# Sixteen-kilodalton scale design: a nanobody for bS20

The target was bacterial small ribosomal subunit protein bS20: MAQHKQALKRHRQSLKRNARNQHYTSMLRTYVKRARAAIAENPATAGEVIRKATSIIDRVSAKGVIPARTASRKIGRLMKAHAKALAGS

The starting nanobody, numbered sequentially along its chain: EVQLVESGGGLVQPGGSLRLSCAASGFTVRDYLMSWVRQAPGKGLEWVSYIRSRSGLTNYADSVKGRFTISRDNSKNTLYLQMNSLRAEDTASYYCARYGSSPTEGVVWGQGTLVTVSS

Predicted structure:
């Protein structure tokens, strides 16, 4: 009985954690998409949107939702895309 | 008037070290996302590192992790890039950049400082 109750508690906590992770992952995708769109529209004025997107990636990583290496790569790709667009005009 | 002035570039042998400085005027460095970006001869821009406003959280491109360190001295309103274990592929003009904190602010660039890594 006690072991069964503990198993049910662990299951509920796992479901809550998974929903939170999906929320943060979805939010991260949205902000990265917005930042890429801003770069495409006008890279010279995209700085603030880039700042916000990298802030979200850092937060999501700090919560343990994505590994630090994954966050680093996402940031690096976004910053590389912005730098490339600035040079290409 | 907002201005960024980089210095500290020069000729260095592979394995050597340099520290770049970016003196800021017309704004407070701590209040903005500050970044280093480099451009190798004949190549496009490559992001190197940033330091976040206020918190000071740092991030680095994979190509420089473990070798380069971004920092700032708020009392001097100056951004730094410590570059260790330099390699030939680090040869580039290095630019300091301020990222805007509102939709109407663009990226502000310095004029750059040249780093040449050659034996």
């Amino acid at each position: 009985m006690a072991q069964h109750k503990q198993a049910l508690k662990r299951h509920r906590q796992s479901l809550k954690r998974n929903a939170r992770n999906q929320h943060y992952t979805s939010m991260l995708r949205t902000y990265v998409k917005r930042a890429r769109a801003a770069i495409a529209e006008n890279p010279a004025t995209a700085g603030e949107v880039i700042r916000k997107a990298t802030s979200i990636i850092d937060r999501v990583s700090a919560k343990g939702v994505i590994p630090a290496r994954t966050a680093s790569r996402k940031i690096g790709r976004l910053m590389k895309a912005h730098a490339k667009a600035l040079a290409g005009s | 008037e907002v201005q960024l002035v980089e210095s500290g570039g020069g000729l260095v042998q592979p394995g050597g070290s340099l520290r770049l400085s970016c003196a800021a005027s017309g704004f407070t460095v701590r209040d903005y996302l500050m970044s280093w970006v480099r451009q190798a001869p004949g190549k496009g821009l490559e992001w190197v590192s940033y330091i976040r406003s206020r918190s000071g959280l740092t991030n680095y491109a994979d190509s420089v992790k473990g070798r380069f360190t971004i920092s700032r001295d708020n009392s001097k309103n100056t951004l730094y890039l410590q570059m260790n274990s330099l390699r030939a592929e680090d040869t580039a003009s290095y630019y300091c950049a301020r990222y805007g904190s509102s939709p109407t602010e663009g990226v502000v660039w310095g004029q750059g400082t040249l780093v040449t890594v050659s034996s």

Every structure and outcome here comes from prediction, not from measured binding.

## 1. Gly106 to Phe

Gly106, in the nanobody's CDR3, only grazed the target's Ala44. Replacing it with Phe was computed to be favorable, and this candidate became the current lead.

The new ring rested on target Thr45, and the binder's Gly100 gained a backbone hydrogen bond with target Glu48. Giving this target loop a side chain to lean on probably helped settle CDR3.

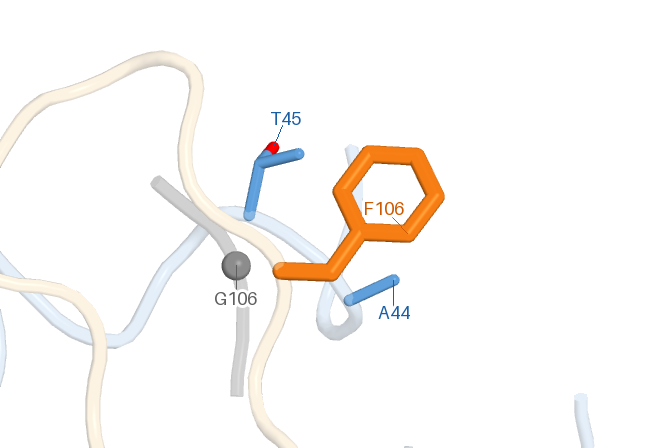
Gly106 to Phe beside Ala44 and Thr45, with the old residue gray, the new side chain orange and target residues blue. The close-ups each come from a single predicted structure, whose polar contacts are dashed; only those that persist from model to model count as bonds in the text.

## 2. Ser35 to Gly and Tyr99 to Lys

Ser35 in CDR1 had no stable target contact, while Tyr99 in CDR3 lay against target Gly47, Ile50, Met79 and His82. Together, the substitutions were computed to be strongly unfavorable and were dropped.

No reliable binding pose emerged. A charged Lys seems a poor replacement for a ring on that largely nonpolar patch, although Gly35 could also have loosened the nanobody's fold.

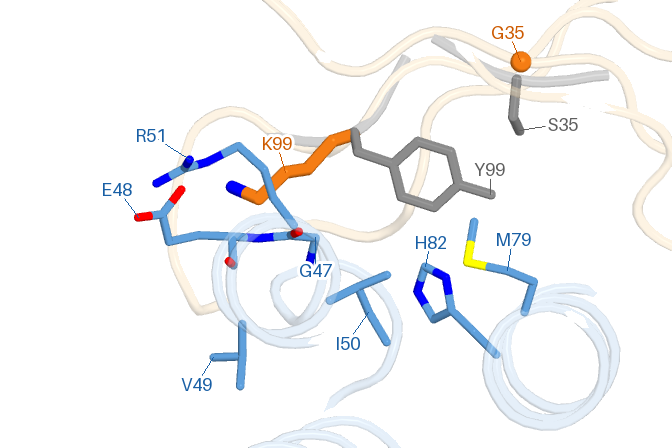
Tyr99 to Lys and Ser35 to Gly, overlaid on the earlier pose near target Gly47, Ile50, Met79 and His82.

## 3. Leu57 to Thr and Ser101 to Thr

Leu57 in CDR2 brushed target Asp58, and Ser101 in CDR3 brushed target Glu48. This pair was computed to be favorable, so both threonines entered the current lead.

Thr57 still only skimmed Asp58, and Thr101 lightly met Glu48 and Arg51. The binder's Trp47 lost its packing against target Ile75. These contacts do not explain the gain, and neither substitution can be credited alone.

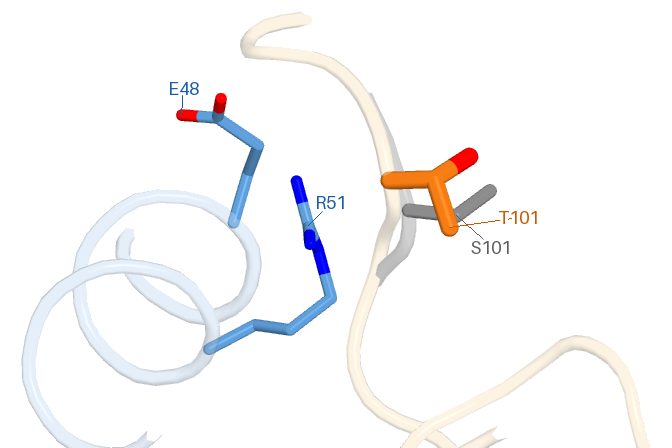
Ser101 to Thr beside target Glu48 and Arg51.

## 4. Gly100 to Lys

Gly100 in CDR3 sat lightly against target Gly47, Glu48 and Arg51. Lys here was computed to be highly unfavorable, and Gly stayed.

The candidate had no dependable pose. With the backbone so near the target helix, there may have been no room for a long side chain, even one that might pair with Glu48.

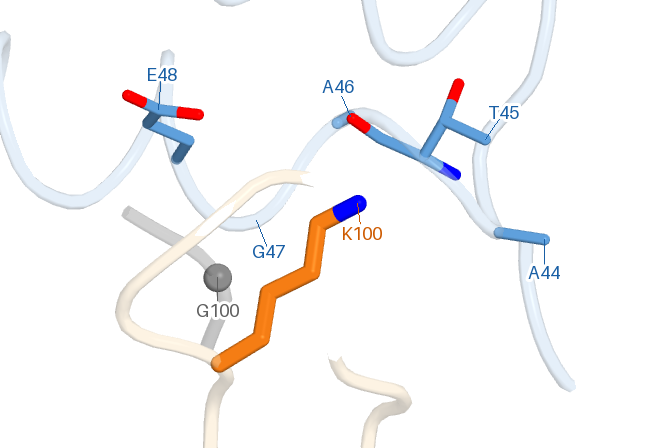
Gly100 to Lys beside the target stretch from Ala44 to Glu48.

## 5. Arg52 to Gln

Arg52 in CDR2 hydrogen-bonded to target Thr54, lay against Ser55 and formed a salt bridge with Asp58. The switch to Gln was computed to be favorable and was carried into the current lead.

Gln52 hydrogen-bonded to both Thr54 and Asp58 and kept the Ser55 contact. The binder's Leu33 also gained packing against target Ile50, as did Thr57 against Asp58. In the starting design, Arg52 had been close to the target's positive Arg51, so a neutral amide may have avoided repulsion while still satisfying the polar neighbors.

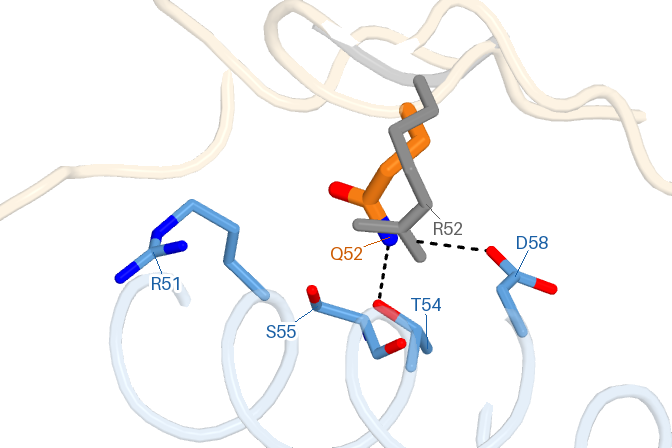
Arg52 to Gln among target Arg51, Thr54, Ser55 and Asp58.

## 6. Ser102 to Leu and Val107 to Gln

In CDR3, Ser102 had marginal contact with target Glu48, and Val107 shared a backbone hydrogen bond with target Ala44. Changing both was computed to be very unfavorable, leaving the current lead in place.

The nanobody bound in a different pose, with Leu102 against target Arg59 and Gln107 packed against and hydrogen-bonded to Arg51. Either substitution might have disturbed the loop's fit near Ala44.

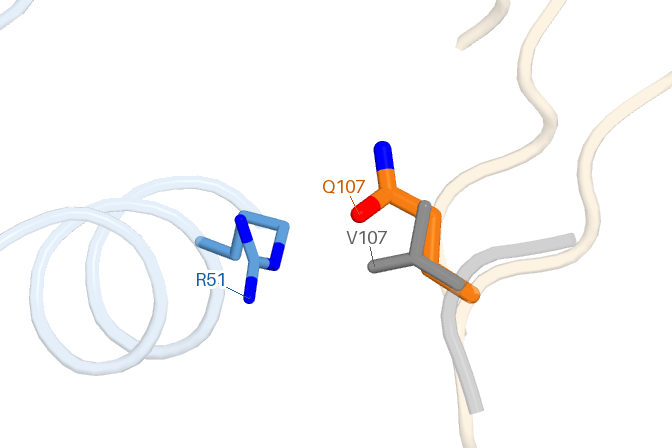
Val107 to Gln near target Arg51, with the earlier binder overlaid on the new pose.

## 7. Phe106 to Leu

Phe106 covered target Ala44 and Thr45. Leu in its place was computed to be about neutral, and the current lead kept Phe.

Leu106 packed against Ala44 alone. A sizeable nonpolar side chain apparently sufficed here, without an aromatic ring.

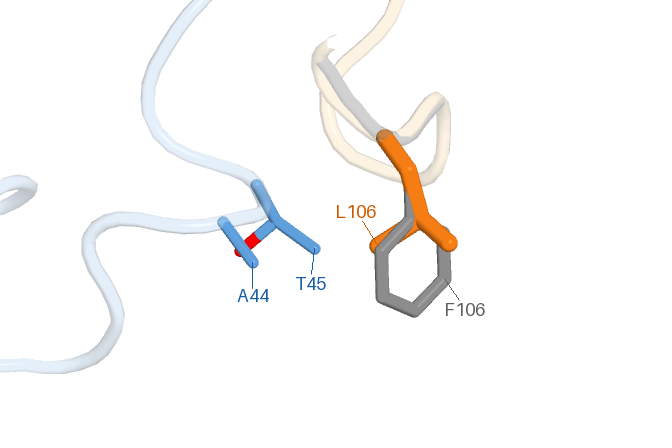
Phe106 to Leu beside target Ala44 and Thr45.

## 8. Thr101 to Arg and Phe106 to Tyr

Thr101 just reached target Glu48, while Phe106 rested on Ala44 and Thr45. The combination was computed to make little difference and was not adopted.

Tyr106 kept the same partners, and Arg101 only brushed Glu48 and Arg51. The added hydroxyl and charge seem to have found no useful role.

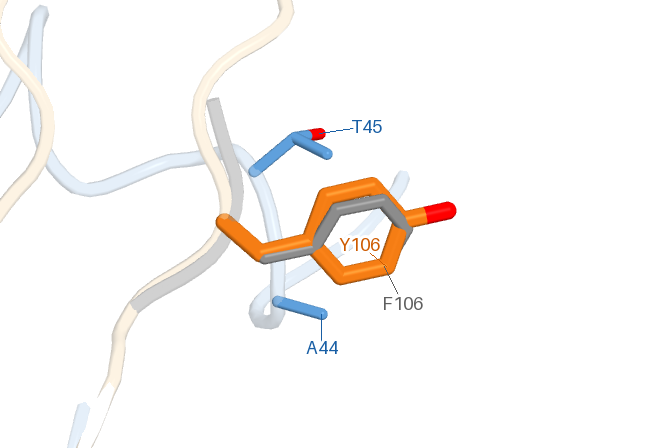
Phe106 to Tyr beside target Ala44 and Thr45.

## 9. Ser53 to Ala

Ser53 in CDR2 made glancing contact with target Arg51. With Ala, the computed result was essentially unchanged, so Ser remained.

Ala53 grazed the same residue, suggesting that the serine hydroxyl contributed little.

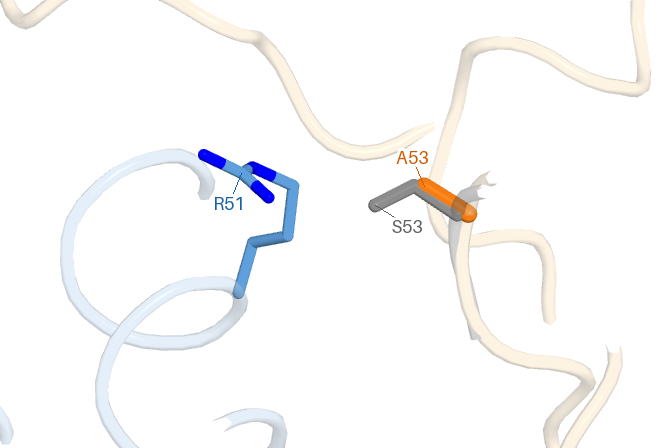
Ser53 to Ala near target Arg51.

## 10. Tyr50 to Gly

Tyr50 in CDR2 packed against target Thr54, Ile75 and Met79 and hydrogen-bonded to Asp58. Removing its side chain was computed to be strongly unfavorable, and the candidate was set aside.

Gly50 made no lasting contact, and the pose shifted. Binder Leu33 left target Ile50, Gln52 came off Ser55, and Asn59 lost its hydrogen bond to Asp58. The tyrosine probably positioned its neighbors as well as making contacts of its own.

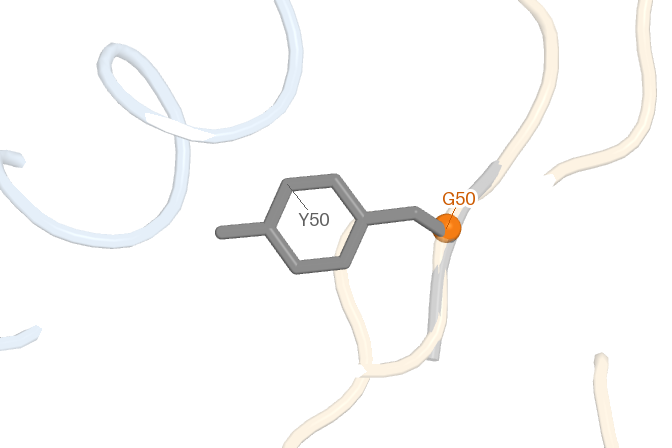
Tyr50 to Gly, with the earlier binder overlaid on the new pose.

## 11. Tyr50 to Asn and Tyr99 to Ser

Tyr50 spanned target Thr54, Asp58, Ile75 and Met79, while Tyr99 covered Gly47, Ile50, Met79 and His82. This double substitution was computed to be heavily unfavorable, and both tyrosines stayed.

In a different pose, Asn50 only skimmed Ile75 and Met79, and Ser99 brushed Ser55. Small polar groups likely could not cover the nonpolar surface that the rings had occupied.

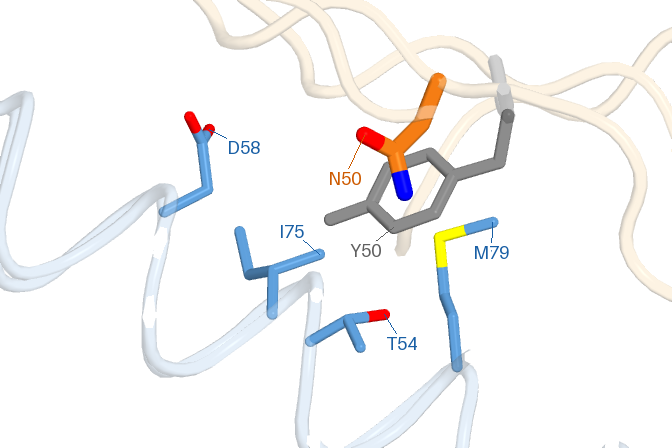
Tyr50 to Asn near target Thr54, Asp58, Ile75 and Met79.

## 12. Asn59 to Tyr

Asn59 in CDR2 hydrogen-bonded to target Asp58 and lay against Ile75. Tyr at this position was computed to be unfavorable and was not kept.

Tyr59 retained the hydrogen bond and packed against Asp58, Ala71, Ser72 and Ile75. However, binder Gln52 lost its bond to Asp58, and Leu33 lost target Ile50. The larger ring may have made its contacts at the expense of the surrounding fit.

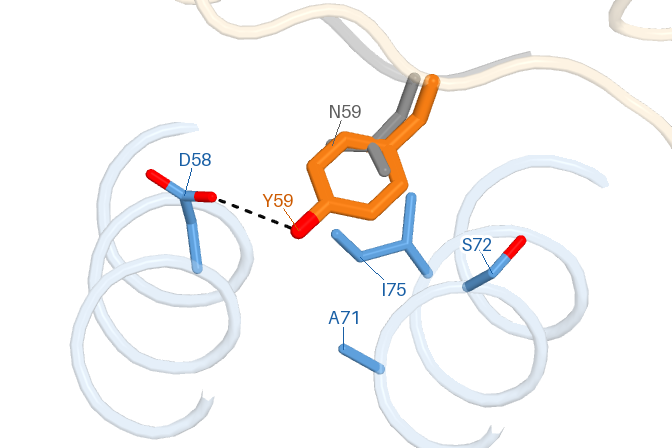
Asn59 to Tyr among target Asp58, Ala71, Ser72 and Ile75.

## 13. Tyr50 to Asn and Tyr99 to Trp

Tyr50 bridged the target's Thr54–Asp58 region and Ile75, sharing Met79 with Tyr99, which also met Gly47, Ile50 and His82. The prediction for this pair was sharply unfavorable, so the current lead stood.

The pose changed, with Trp99 against Arg51 and Met79 and Asn50 barely reaching Ile75 and Met79. A larger ring at 99 evidently did not compensate for the smaller residue at 50, though its own effect was unclear.

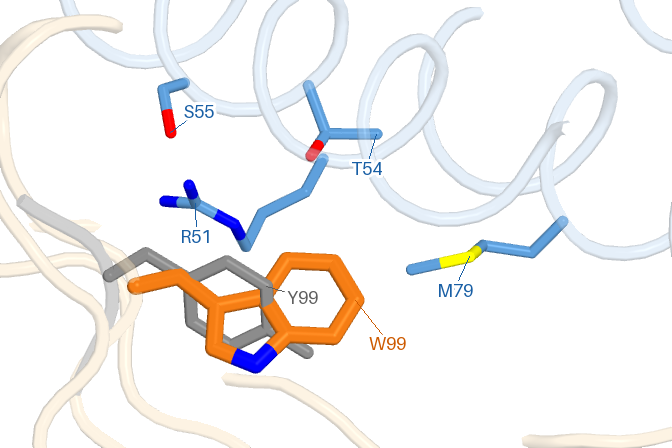
Tyr99 to Trp near target Arg51, Thr54, Ser55 and Met79, with the earlier binder overlaid on the new pose.

## 14. Tyr50 to Leu

Tyr50 offered a ring to target Thr54, Ile75 and Met79, and a hydrogen bond to Asp58. Leu was computed to be very unfavorable here and was discarded.

The nanobody took a different pose, in which Leu50 packed only against Ile75. Nonpolar character alone seemed insufficient without tyrosine's reach, flat shape and hydroxyl.

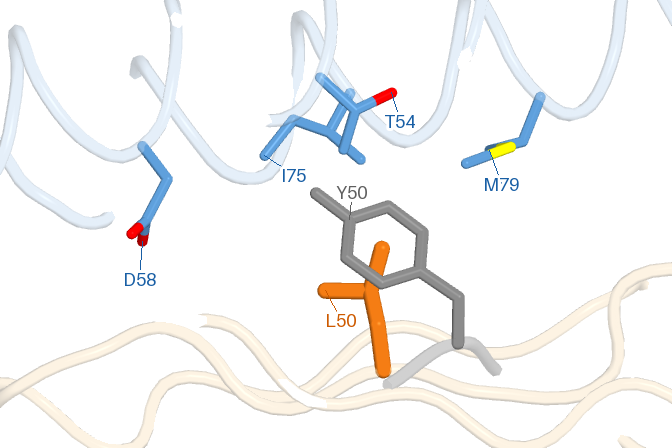
Tyr50 to Leu near target Thr54, Asp58, Ile75 and Met79.

## 15. Pro103 to Tyr

Pro103 in CDR3 rested on target Glu48. Exchanging it for Tyr was computed to be unfavorable, and Pro was retained.

Tyr103 found no stable partner. Binder Gln52 gained a hydrogen bond to the backbone of target Thr54, but Gly100 lost its backbone bond with Glu48, and Leu33 lost Ile50. Proline's rigidity may have helped hold CDR3 in shape.

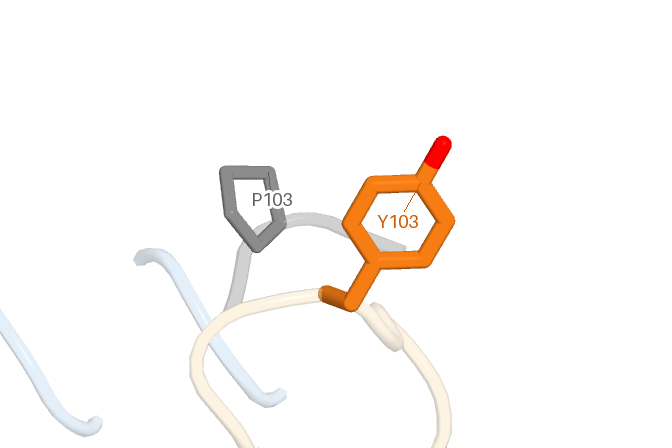
Pro103 to Tyr, with the earlier binder overlaid on the new pose.

## 16. Tyr50 to Asn

Here only Tyr50 changed, the residue that contacted target Thr54, Asp58, Ile75 and Met79. Asn was computed to be strongly unfavorable and was not carried forward.

Asn50 packed against Met79 alone, and the binder's Leu33, Gln52 and Asn59 lost contacts just as they had with Gly50. The short amide probably could not span the site. This substitution could therefore account for candidates 11 and 13 without their changes at 99.

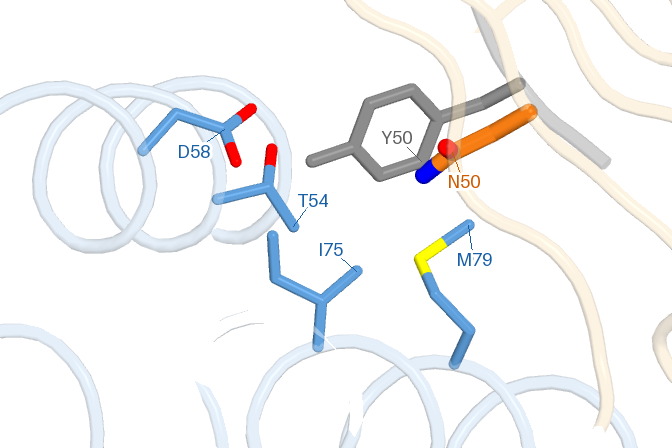
Tyr50 to Asn beside target Thr54, Asp58, Ile75 and Met79.

## What the predictions favor against bS20

The best design was candidate 5, combining Gly106 to Phe, Leu57 to Thr, Ser101 to Thr and Arg52 to Gln. It was computed to be far more favorable than the start, with a confidently predicted interface.

Its sequence: EVQLVESGGGLVQPGGSLRLSCAASGFTVRDYLMSWVRQAPGKGLEWVSYIQSRSGTTNYADSVKGRFTISRDNSKNTLYLQMNSLRAEDTASYYCARYGTSPTEFVVWGQGTLVTVSS

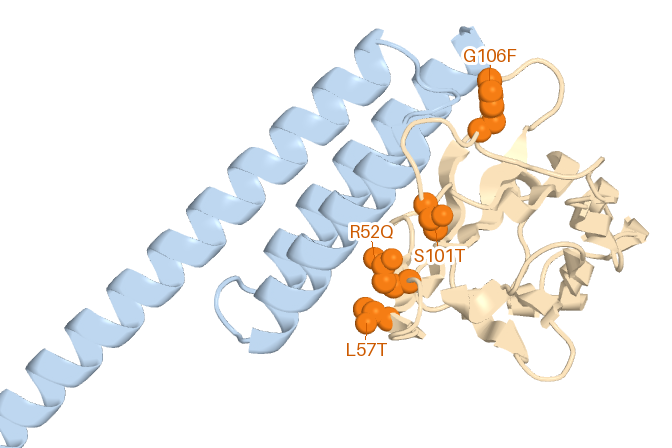
The final complex, with the target pale blue, the binder pale orange and the substituted side chains as orange spheres.

The predictions favor aromatic cover for the target's helical face. Binder Tyr50 had the clearest support, joining the nonpolar Ile75 and Met79 to the polar Asp58 in a way that Gly, Asn and Leu did not. Tyr99 covered target Ile50, Met79 and His82, though it was never changed alone. Other contacts came from positions left untested: Leu33 on target Ile50 and Arg51, Trp47 on Ile75, Gly76 and Met79, Leu45 on Ala83 and Ala87, Trp109 on Leu86, and Lys65 hydrogen-bonded to Ser72.

Around target Asp58, the predictions favor neutral amides at binder positions 52 and 59, over Arg and Tyr respectively. In CDR3, they favor Gly100 and Pro103 beside target Glu48, and a bulky nonpolar side chain at 106 against the Ala44 loop, where Val107 adds a backbone hydrogen bond. They argue against shrinking Tyr50, crowding position 100, or adding contacts at the cost of existing ones.